Designing an antibody Fv against a ferredoxin subunit

Our target is the non-heme iron oxygenase ferredoxin subunit from a Euryarchaeota archaeon: MGDSGVRRSVRVDAGPESDVPEGTATCATLGQRAVALFKVGGKVYCLDNRCTHLGGPLCEGDLDDHVVQCPLHGSRFDVRTGQVVGPPARTPVRSYPAGVDGGRVWVDLP

We start from this Fv, numbered sequentially along each chain: VH: QVQLVQSGAEVKKPGASVKVSCKASGYTSTRDYMHWVRQAPGQGLEWMGRISLYSGRTKYAPRLQDRVTMTRDTSTSTVYMELSSLRSEDTAVYYCARTVFGEDGSTLYWGQGTTVTVSS VL: DVVMTQSPLSLPVTLGQPASISCKSSQSLSNSDGNYFLNWFQQRPGQSPRRLIYELSNRDSGVPDRFSGSGSGTDFTLKISRVEAEDVGVYYCMQVLQVPYTFGQGTRLEIK

Here is the predicted structure of the unmutated complex.
Amino acid sequence: MGDSGVRRSVRVDAGPESDVPEGTATCATLGQRAVALFKVGGKVYCLDNRCTHLGGPLCEGDLDDHVVQCPLHGSRFDVRTGQVVGPPARTPVRSYPAGVDGGRVWVDLP
Amino acid sequence: QVQLVQSGAEVKKPGASVKVSCKASGYTSTRDYMHWVRQAPGQGLEWMGRISLYSGRTKYAPRLQDRVTMTRDTSTSTVYMELSSLRSEDTAVYYCARTVFGEDGSTLYWGQGTTVTVSS
Amino acid sequence: DVVMTQSPLSLPVTLGQPASISCKSSQSLSNSDGNYFLNWFQQRPGQSPRRLIYELSNRDSGVPDRFSGSGSGTDFTLKISRVEAEDVGVYYCMQVLQVPYTFGQGTRLEIK
């Protein structure tokens, strides 16, 4: 049994689920952290709101299935993992565990 | 090279609607965005919204979102902007502007503009 | 909405002399990486707008090197090192950080 008990994450409330419509990207600020929220198939995902190319706002991007396109230069990322799926970005965007409970969105921050 | 050709000038009465088209020719991709920007006589530029040619999803300026609709027809490479419940202050030149994404960034192309005059 | 404020609104310039246009935003236009979401446009008389500068200081293709952009925080500047007759027109700054994207009110550049 390898439970260390030293992991530090903080679950924060990111607002009502109704603020994150299906198939959209939505902007949120959680404390000092700007994030993008995405809802696909009823599940919510969360990335840093910063394209790794030149910092374009992913929460303003177009979402097709699990792929968000940055509105500035067209970099594309998988919202489940933050991995790059299209240029010009070359490095992943940080992702955070997220979900819905009782009609509200939660996000786990480090 | 991308060229954007817009539909011709329109004269409308208050309360009517107008639908302006913007047809693209040349190399285009489904990744592109089409923006609409308007300019009232003697005034500056106002961003109205955009439509993704990738998904057809739109973002509108909040002060117009109840009256503006943007759509695309991928088979004709044409984007439409419809503005309803027209008022005299909607008199303007309406521009489409296409963001074409490439490997290193984007290129922005503009239509020639469509004059819409709203008068009683 | 992010408010963009330009000065001067009218800028008479002698041919061959430098010109400088100021743009101020109501909030910072940078992200945490220090990249700025500020573009500059030119509209010549009777023409559609044309992007000159994107993301603070990058010249668009075909834009002469006499145009340059700079700034930080909320204060931005477009400079023309030597004004030519073809530079007559109205210049707009535009923020592209957040929807709705917003323009400054424009600066009319004229040859005196």
């Amino acid at each position: 049994m390898g439970d260390s008990g030293v992991r530090r994450s903080v679950r924060v409330d990111a607002g009502p689920e109704s603020d994150v419509p299906e198939g959209t990207a939505t902007c949120a600020t959680l404390g000092q952290r700007a994030v993008a929220l995405f809802k696909v198939g009823g599940k919510v995902y969360c990335l840093d709101n910063r394209c790794t190319h030149l910092g374009g706002p992913l929460c303003e991007g177009d979402l097709d299935d699990h792929v968000v396109q940055c509105p500035l230069h067209g970099s594309r990322f998988d919202v489940r993992t933050g991995q790059v799926v299209g240029p010009p970005a070359r490095t992943p965007v940080r992702s955070y565990p997220a979900g819905v409970d009782g009609g509200r969105v939660w996000v786990d921050l480090p | 090279q991308v060229q954007l050709v817009q539909s011709g000038a329109e004269v409308k009465k208050p309360g009517a609607s107008v639908k302006v088209s913007c047809k693209a020719s040349g190399y285009t991709s489904t990744r592109d965005y089409m923006h609409w920007v308007r300019q009232a006589p003697g005034q500056g530029l106002e961003w109205m919204g955009r439509i993704s040619l990738y998904s057809g999803r739109t973002k509108y300026a909040p002060r117009l979102q109840d009256r503006v609709t943007m759509t695309r027809d991928t088979s004709t490479s044409t984007v439409y902007m419809e503005l309803s419940s027209l008022r005299s202050e909607d008199t303007a030149v309406y521009y489409c502007a296409r963001t074409v994404f490439g490997e290193d960034g984007s290129t922005l192309y503009w239509g020639q503009g469509t004059t819409v005059t709203v008068s009683s | 909405d992010v408010v963009m404020t330009q000065s001067p609104l009218s800028l008479p310039v002698t041919l061959g002399q430098p010109a400088s246009i100021s743009c101020k935003s109501s909030q910072s236009l940078s992200n945490s990486d220090g990249n700025y979401f500020l573009n500059w446009f030119q509209q010549r008389p009777g023409q559609s707008p044309r992007r000159l500068i994107y993301e603070l200081s990058n010249r668009d293709s075909g834009v002469p090197d006499r145009f340059s952009g700079s700034g930080s925080g909320t204060d931005f500047t477009l400079k023309i090192s030597r004004v030519e007759a073809e530079d007559v027109g109205v210049y707009y700054c535009m923020q592209v950080l957040q929807v709705p994207y917003t323009f400054g009110q424009g600066t009319r550049l004229e040859i005196k």

Every structure and binding change we discuss is computed by a model, not measured.

The first variant changes heavy-chain Y to R at position 54 and R to N at position 57. Y54 lies against target D64 and hydrogen-bonds to it, while R57 only grazes target G23, D62 and L63. Predicted binding is far stronger, and this becomes our baseline, the design we build on. R54 forms a salt bridge with D64, and N57 hydrogen-bonds to D62 and the L63 backbone. Both plausibly suit this acidic strand, though we cannot divide the credit.

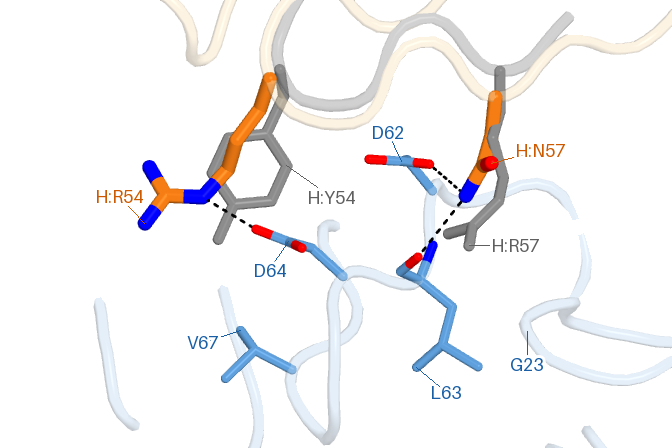
Heavy-chain Y to R at 54 and R to N at 57 near D62, L63 and D64, with old side chains gray, new ones orange and target residues blue. Each close-up shows one of several predicted models, with close polar atoms joined by dashes; the discussion ignores those that don't recur across predictions.

Next come heavy-chain S to D at position 52 and light-chain Y to F at position 54. The serine hydrogen-bonds to target D62; the tyrosine has no consistent contact. This is a much poorer predicted binder. The new aspartate puts negative charge beside D62, which also loses its bond to heavy-chain S55, so repulsion is the likely cause.

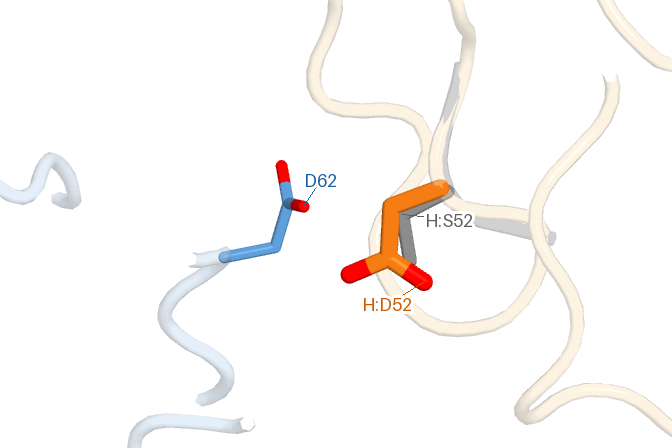
Heavy-chain S to D at 52, beside target D62.

In the light chain, we try D to L at position 33 and E to K at position 55. D33 forms a salt bridge with target R50, and E55 touches target L72 and hydrogen-bonds to H73. Predicted binding is far weaker. The model cannot place this variant reliably, so we can only suspect that those acidic contacts are missed.

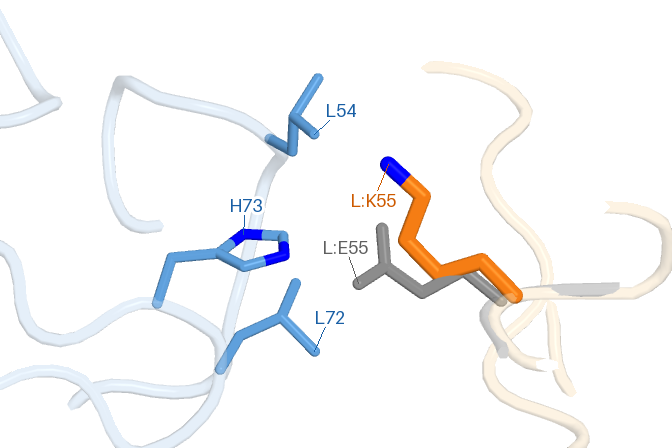
Light-chain E to K at 55, with target L54, L72 and H73.

Now take heavy-chain S to R at position 55 and K to Q at position 59, with light-chain S to Q at position 32. The serines hydrogen-bond to target D62 and R50 respectively, and K59 engages target E60 and the C59 backbone. The result is a much poorer predicted binder. R55 pairs with target D64, but both glutamines make only glancing contact. The new salt bridge apparently cannot repay the bonds surrendered.

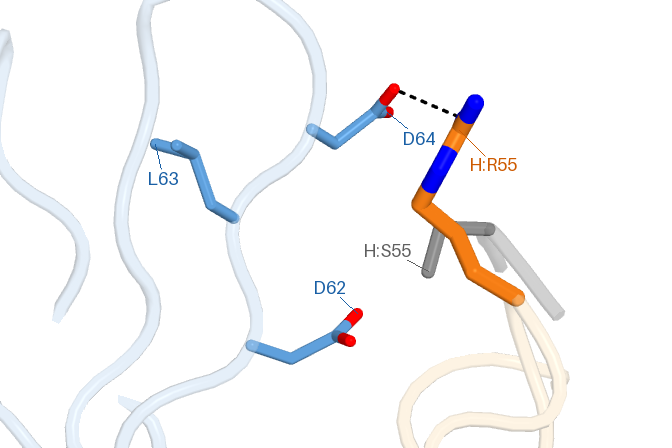
Heavy-chain S to R at 55, with target D62, L63 and D64.

Another variant changes heavy-chain R to E at position 50 and S to T at position 52. The arginine hydrogen-bonds to the backbone of target E60, the serine to target D62. Predicted binding is much weaker, with no dependable structure to inspect. Glutamate cannot donate arginine's hydrogen bond and may be repelled by this acidic stretch.

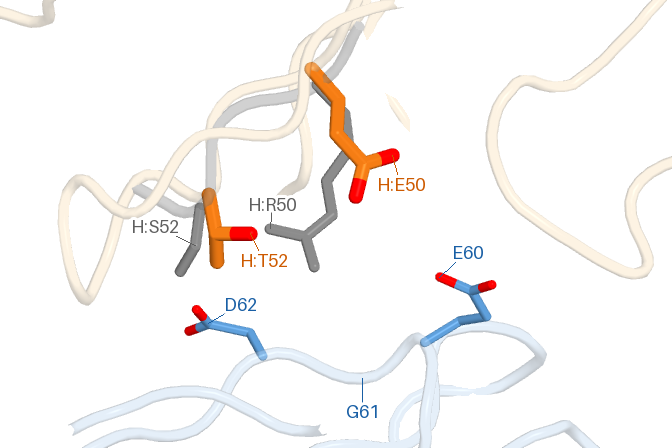
Heavy-chain R to E at 50 and S to T at 52, with target E60, G61 and D62.

Consider heavy-chain E to I at position 103 with light-chain E to S at position 55. E103 skims target P87 and P88, while E55 holds target L72 and H73. We get a far poorer predicted binder. I103 stays peripheral, the short serine loses the H73 bond, and heavy-chain K59 loses its salt bridge. Both variants replacing light-chain E55 suggest that its reach matters, although neither isolates it.

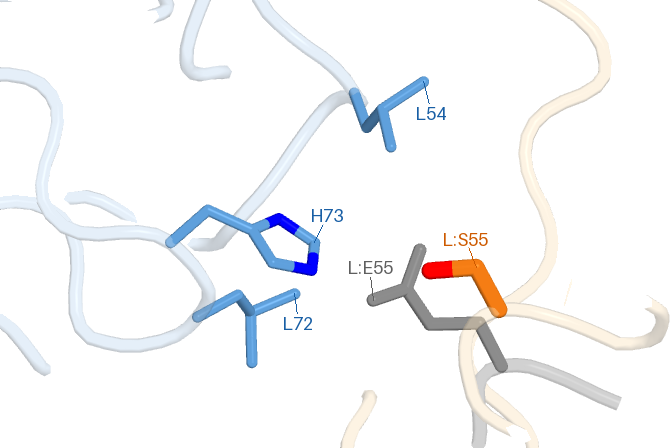
Light-chain E to S at 55, with target L54, L72 and H73.

We turn to light-chain N to Y at position 31 and F to Q at position 37. N31 hydrogen-bonds to the backbone of target G55, and F37 covers target G55, G56 and L72. Predicted binding is far weaker. Y31 rests on target R50 and P57, Q37 keeps only L72, and heavy-chain salt bridges to target E60 and D64 disappear. The original pair probably fits this glycine loop more closely.

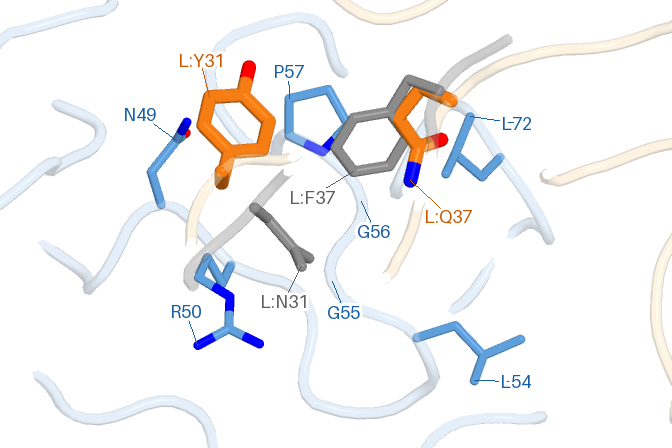
Light-chain N to Y at 31 and F to Q at 37, around target R50, G55, G56, P57 and L72.

What about heavy-chain K to N at position 59 with light-chain Q to K at position 98? K59 bonds to target C59 and E60, while Q98 only brushes E60. Predicted binding is about the same, and we keep the baseline. N59 loses contact, K98 remains marginal, and light-chain L97 settles against target P57. Either the K59 salt bridge is dispensable or other changes compensate.

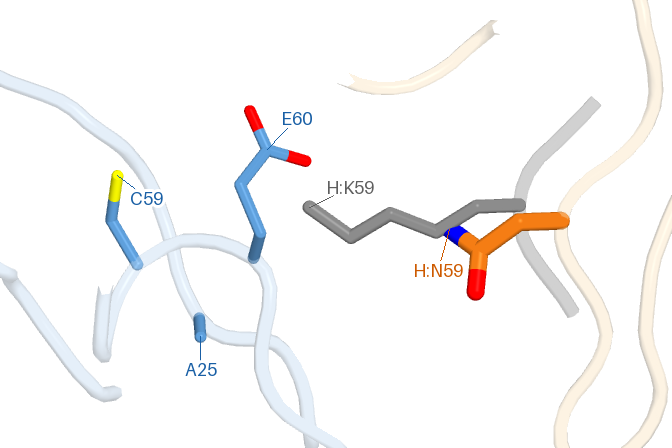
Heavy-chain K to N at 59, with target A25, C59 and E60.

Now the heavy chain takes R to S at position 31, R to E at position 50 and G to R at position 102. R31 hydrogen-bonds to target Q69 and G74, R50 bonds to the target E60 backbone, and G102 grazes target H73. This is a far poorer predicted binder. S31 keeps only its backbone bond to Q69, the other new residues find no stable partner, and heavy-chain Y33 loses contacts with target Q69 and P71. Removing heavy-chain R50 is again a suspect.

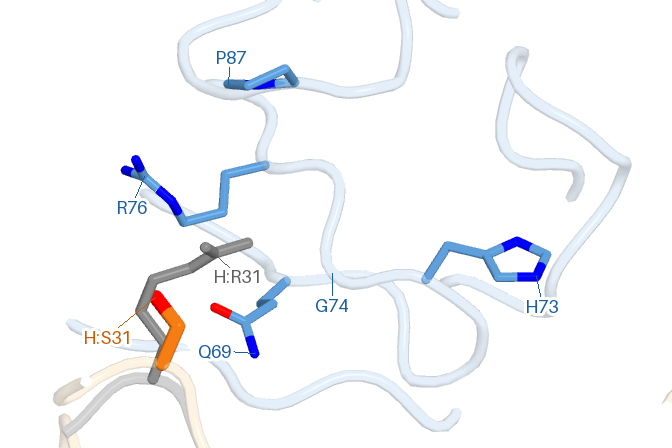
Heavy-chain R to S at 31, with target Q69, G74 and R76.

We then try heavy-chain S to K at position 55 and K to M at position 59, replacing partners of target D62 and of C59 and E60, respectively. Predicted binding is weaker. K55 forms a salt bridge with target D64, and M59 simply leans on E60. Since losing K59 was tolerated once, the missing serine bond to D62 seems the likelier cost.

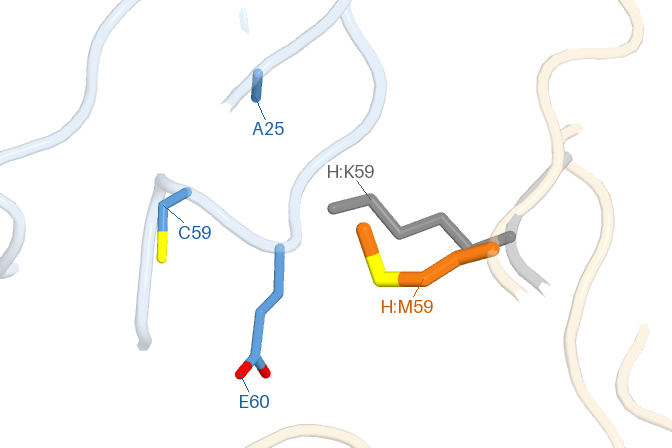
Heavy-chain K to M at 59, with target A25, C59 and E60.

The next variant combines heavy-chain R to N at position 54 and D to N at position 104 with light-chain L to I at position 97. R54 pairs with target D64; D104 skims target H53 and P88, and L97 skims target P57. It is a poorer predicted binder. N54 hydrogen-bonds to D64, while N104 and I97 contribute little contact. D64 appears to prefer a charged partner here.

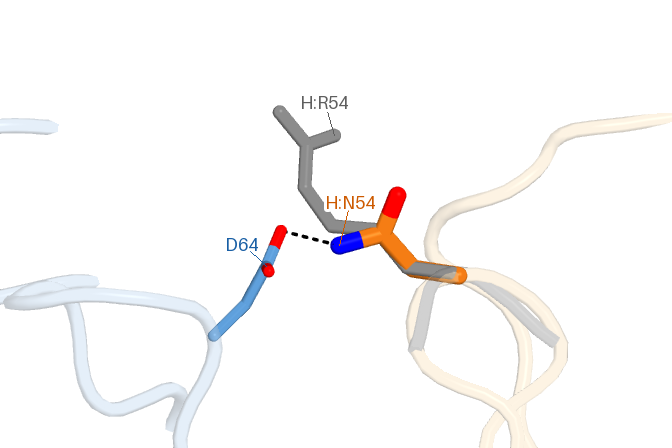
Heavy-chain R to N at 54, beside target D64.

Here we have heavy-chain K to Y at position 59 and light-chain L to Y at position 97. The lysine engages target C59 and E60, and the leucine lightly touches target P57. Predicted binding is much weaker. No trustworthy arrangement emerges, so crowding by the rings is only a guess.

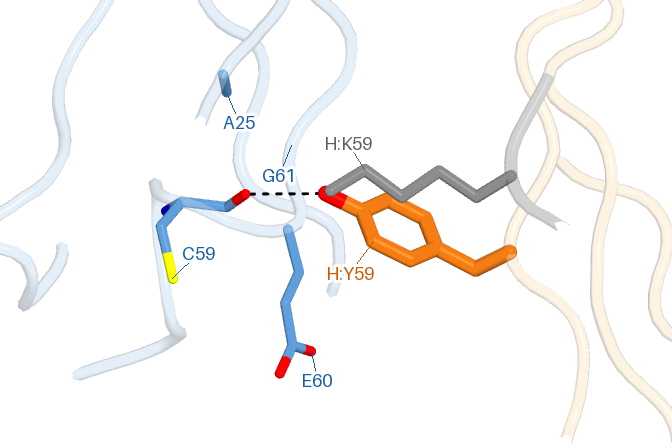
Heavy-chain K to Y at 59, with target C59, E60 and G61.

Next are heavy-chain R to S at position 31 and R to K at position 50, with light-chain D to Y at position 33. The first arginine bonds to target Q69 and G74, the second to target E60, and the aspartate to target R50. This gives a much poorer predicted binder. S31 retains only Q69, K50 has no lasting contact, and the tyrosine meets target R50 with a hydrogen bond and packing instead of a salt bridge. Positive charge alone may be insufficient at heavy-chain position 50.

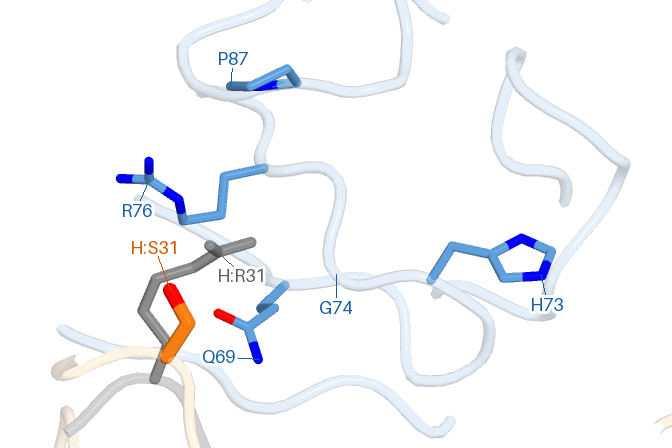
Heavy-chain R to S at 31, near target Q69, G74 and R76.

Now consider heavy-chain G to Y at position 105 and light-chain V to A at position 99. G105 grazes target H73, and V99 touches target E60 and bonds to it through its own backbone. Predicted binding is stronger, and both substitutions join the baseline. A99 keeps the backbone bond without the packing, and Y105 still scarcely reaches H73. These contacts do not explain the gain.

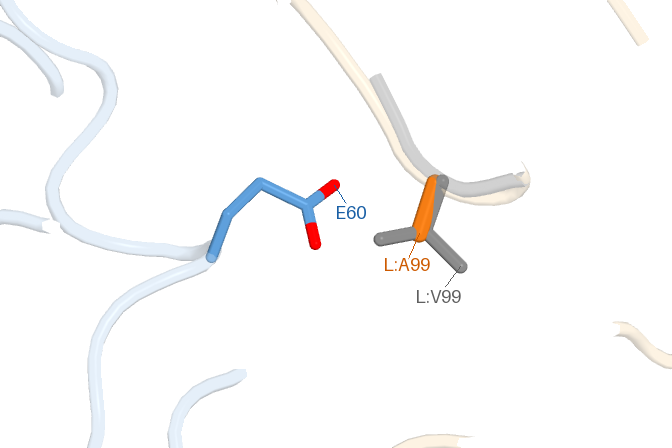
Light-chain V to A at 99, beside target E60.

On that baseline, we change heavy-chain T to D at position 30, R to Y at position 31 and E to D at position 103. T30 has no regular partner, R31 bonds to target Q69 and G74 but sits near the positive R76, and E103 skims target P87 and P88. This is a better predicted binder and becomes the baseline. Y31 keeps the backbone bond to Q69, lies against Q69 and R76, and hydrogen-bonds to R76. D30 and D103 remain peripheral, so relieving repulsion at position 31 is a plausible explanation, though not an isolated one.

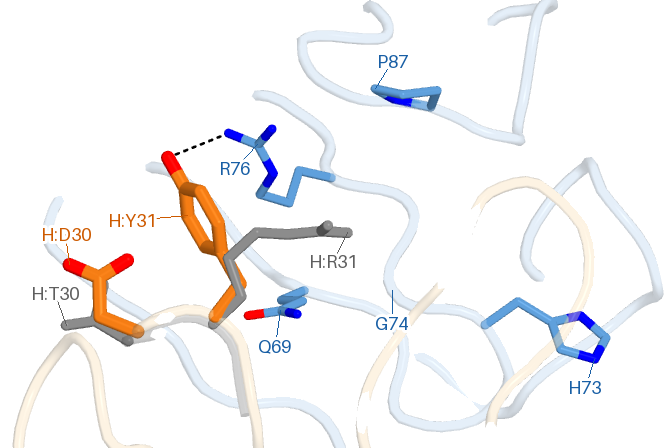
Heavy-chain R to Y at 31 and T to D at 30, with target Q69, G74 and R76.

We also try heavy-chain S to Y at position 55 and light-chain S to W at position 32. S55 hydrogen-bonds to target D62 and touches D64, while S32 now only brushes target R50. Predicted binding is far weaker. Y55 lies against target D64 and Q69, and W32 against target R50, L54 and G55, bonding to the L54 backbone. Yet the serine bond to D62 goes, as do heavy-chain Y33's bonds to the target backbone. Added bulk seems to disturb that network.

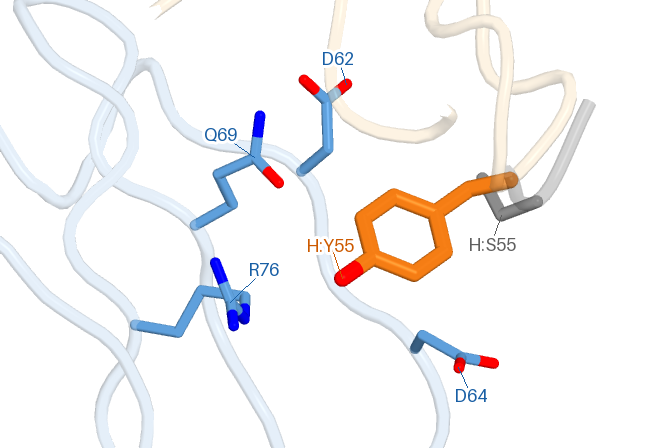
Heavy-chain S to Y at 55, with target D62, D64, Q69 and R76.

The best design therefore carries heavy-chain D30, Y31, R54, N57, D103 and Y105, plus light-chain A99. It is a far better predicted binder than the start, and it reads: VH: QVQLVQSGAEVKKPGASVKVSCKASGYTSDYDYMHWVRQAPGQGLEWMGRISLRSGNTKYAPRLQDRVTMTRDTSTSTVYMELSSLRSEDTAVYYCARTVFGDDYSTLYWGQGTTVTVSS VL: DVVMTQSPLSLPVTLGQPASISCKSSQSLSNSDGNYFLNWFQQRPGQSPRRLIYELSNRDSGVPDRFSGSGSGTDFTLKISRVEAEDVGVYYCMQVLQAPYTFGQGTRLEIK

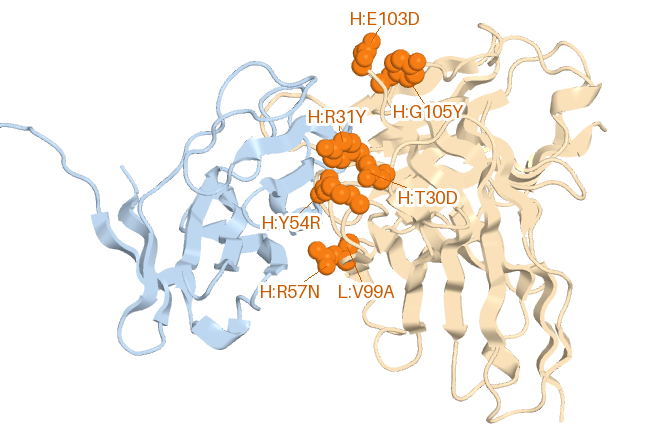
The final complex, with the target pale blue, the binder pale orange and the substituted side chains as orange spheres.

So what does this target want? Along its acidic stretch from E60 to D64, the predictions favor well-placed hydrogen-bond donors: compact heavy-chain S52, S55 and N57 around target D62, and heavy-chain arginines at 50 and 54 for the target's E60 backbone and D64. Heavy-chain K59 appears more negotiable. They also favor aromatic heavy-chain Y31, Y33 and F101 across target Q69 to R76, although the latter two were never varied.

In the light chain, they favor N31 and F37 against the target's glycine loop, with acidic D33 and E55 facing target R50 and H73. They disfavor acids at heavy-chain 50 or 52 and large residues at heavy-chain 55, even those that add a salt bridge. Because the substitutions always come in groups, each of these preferences remains an inference.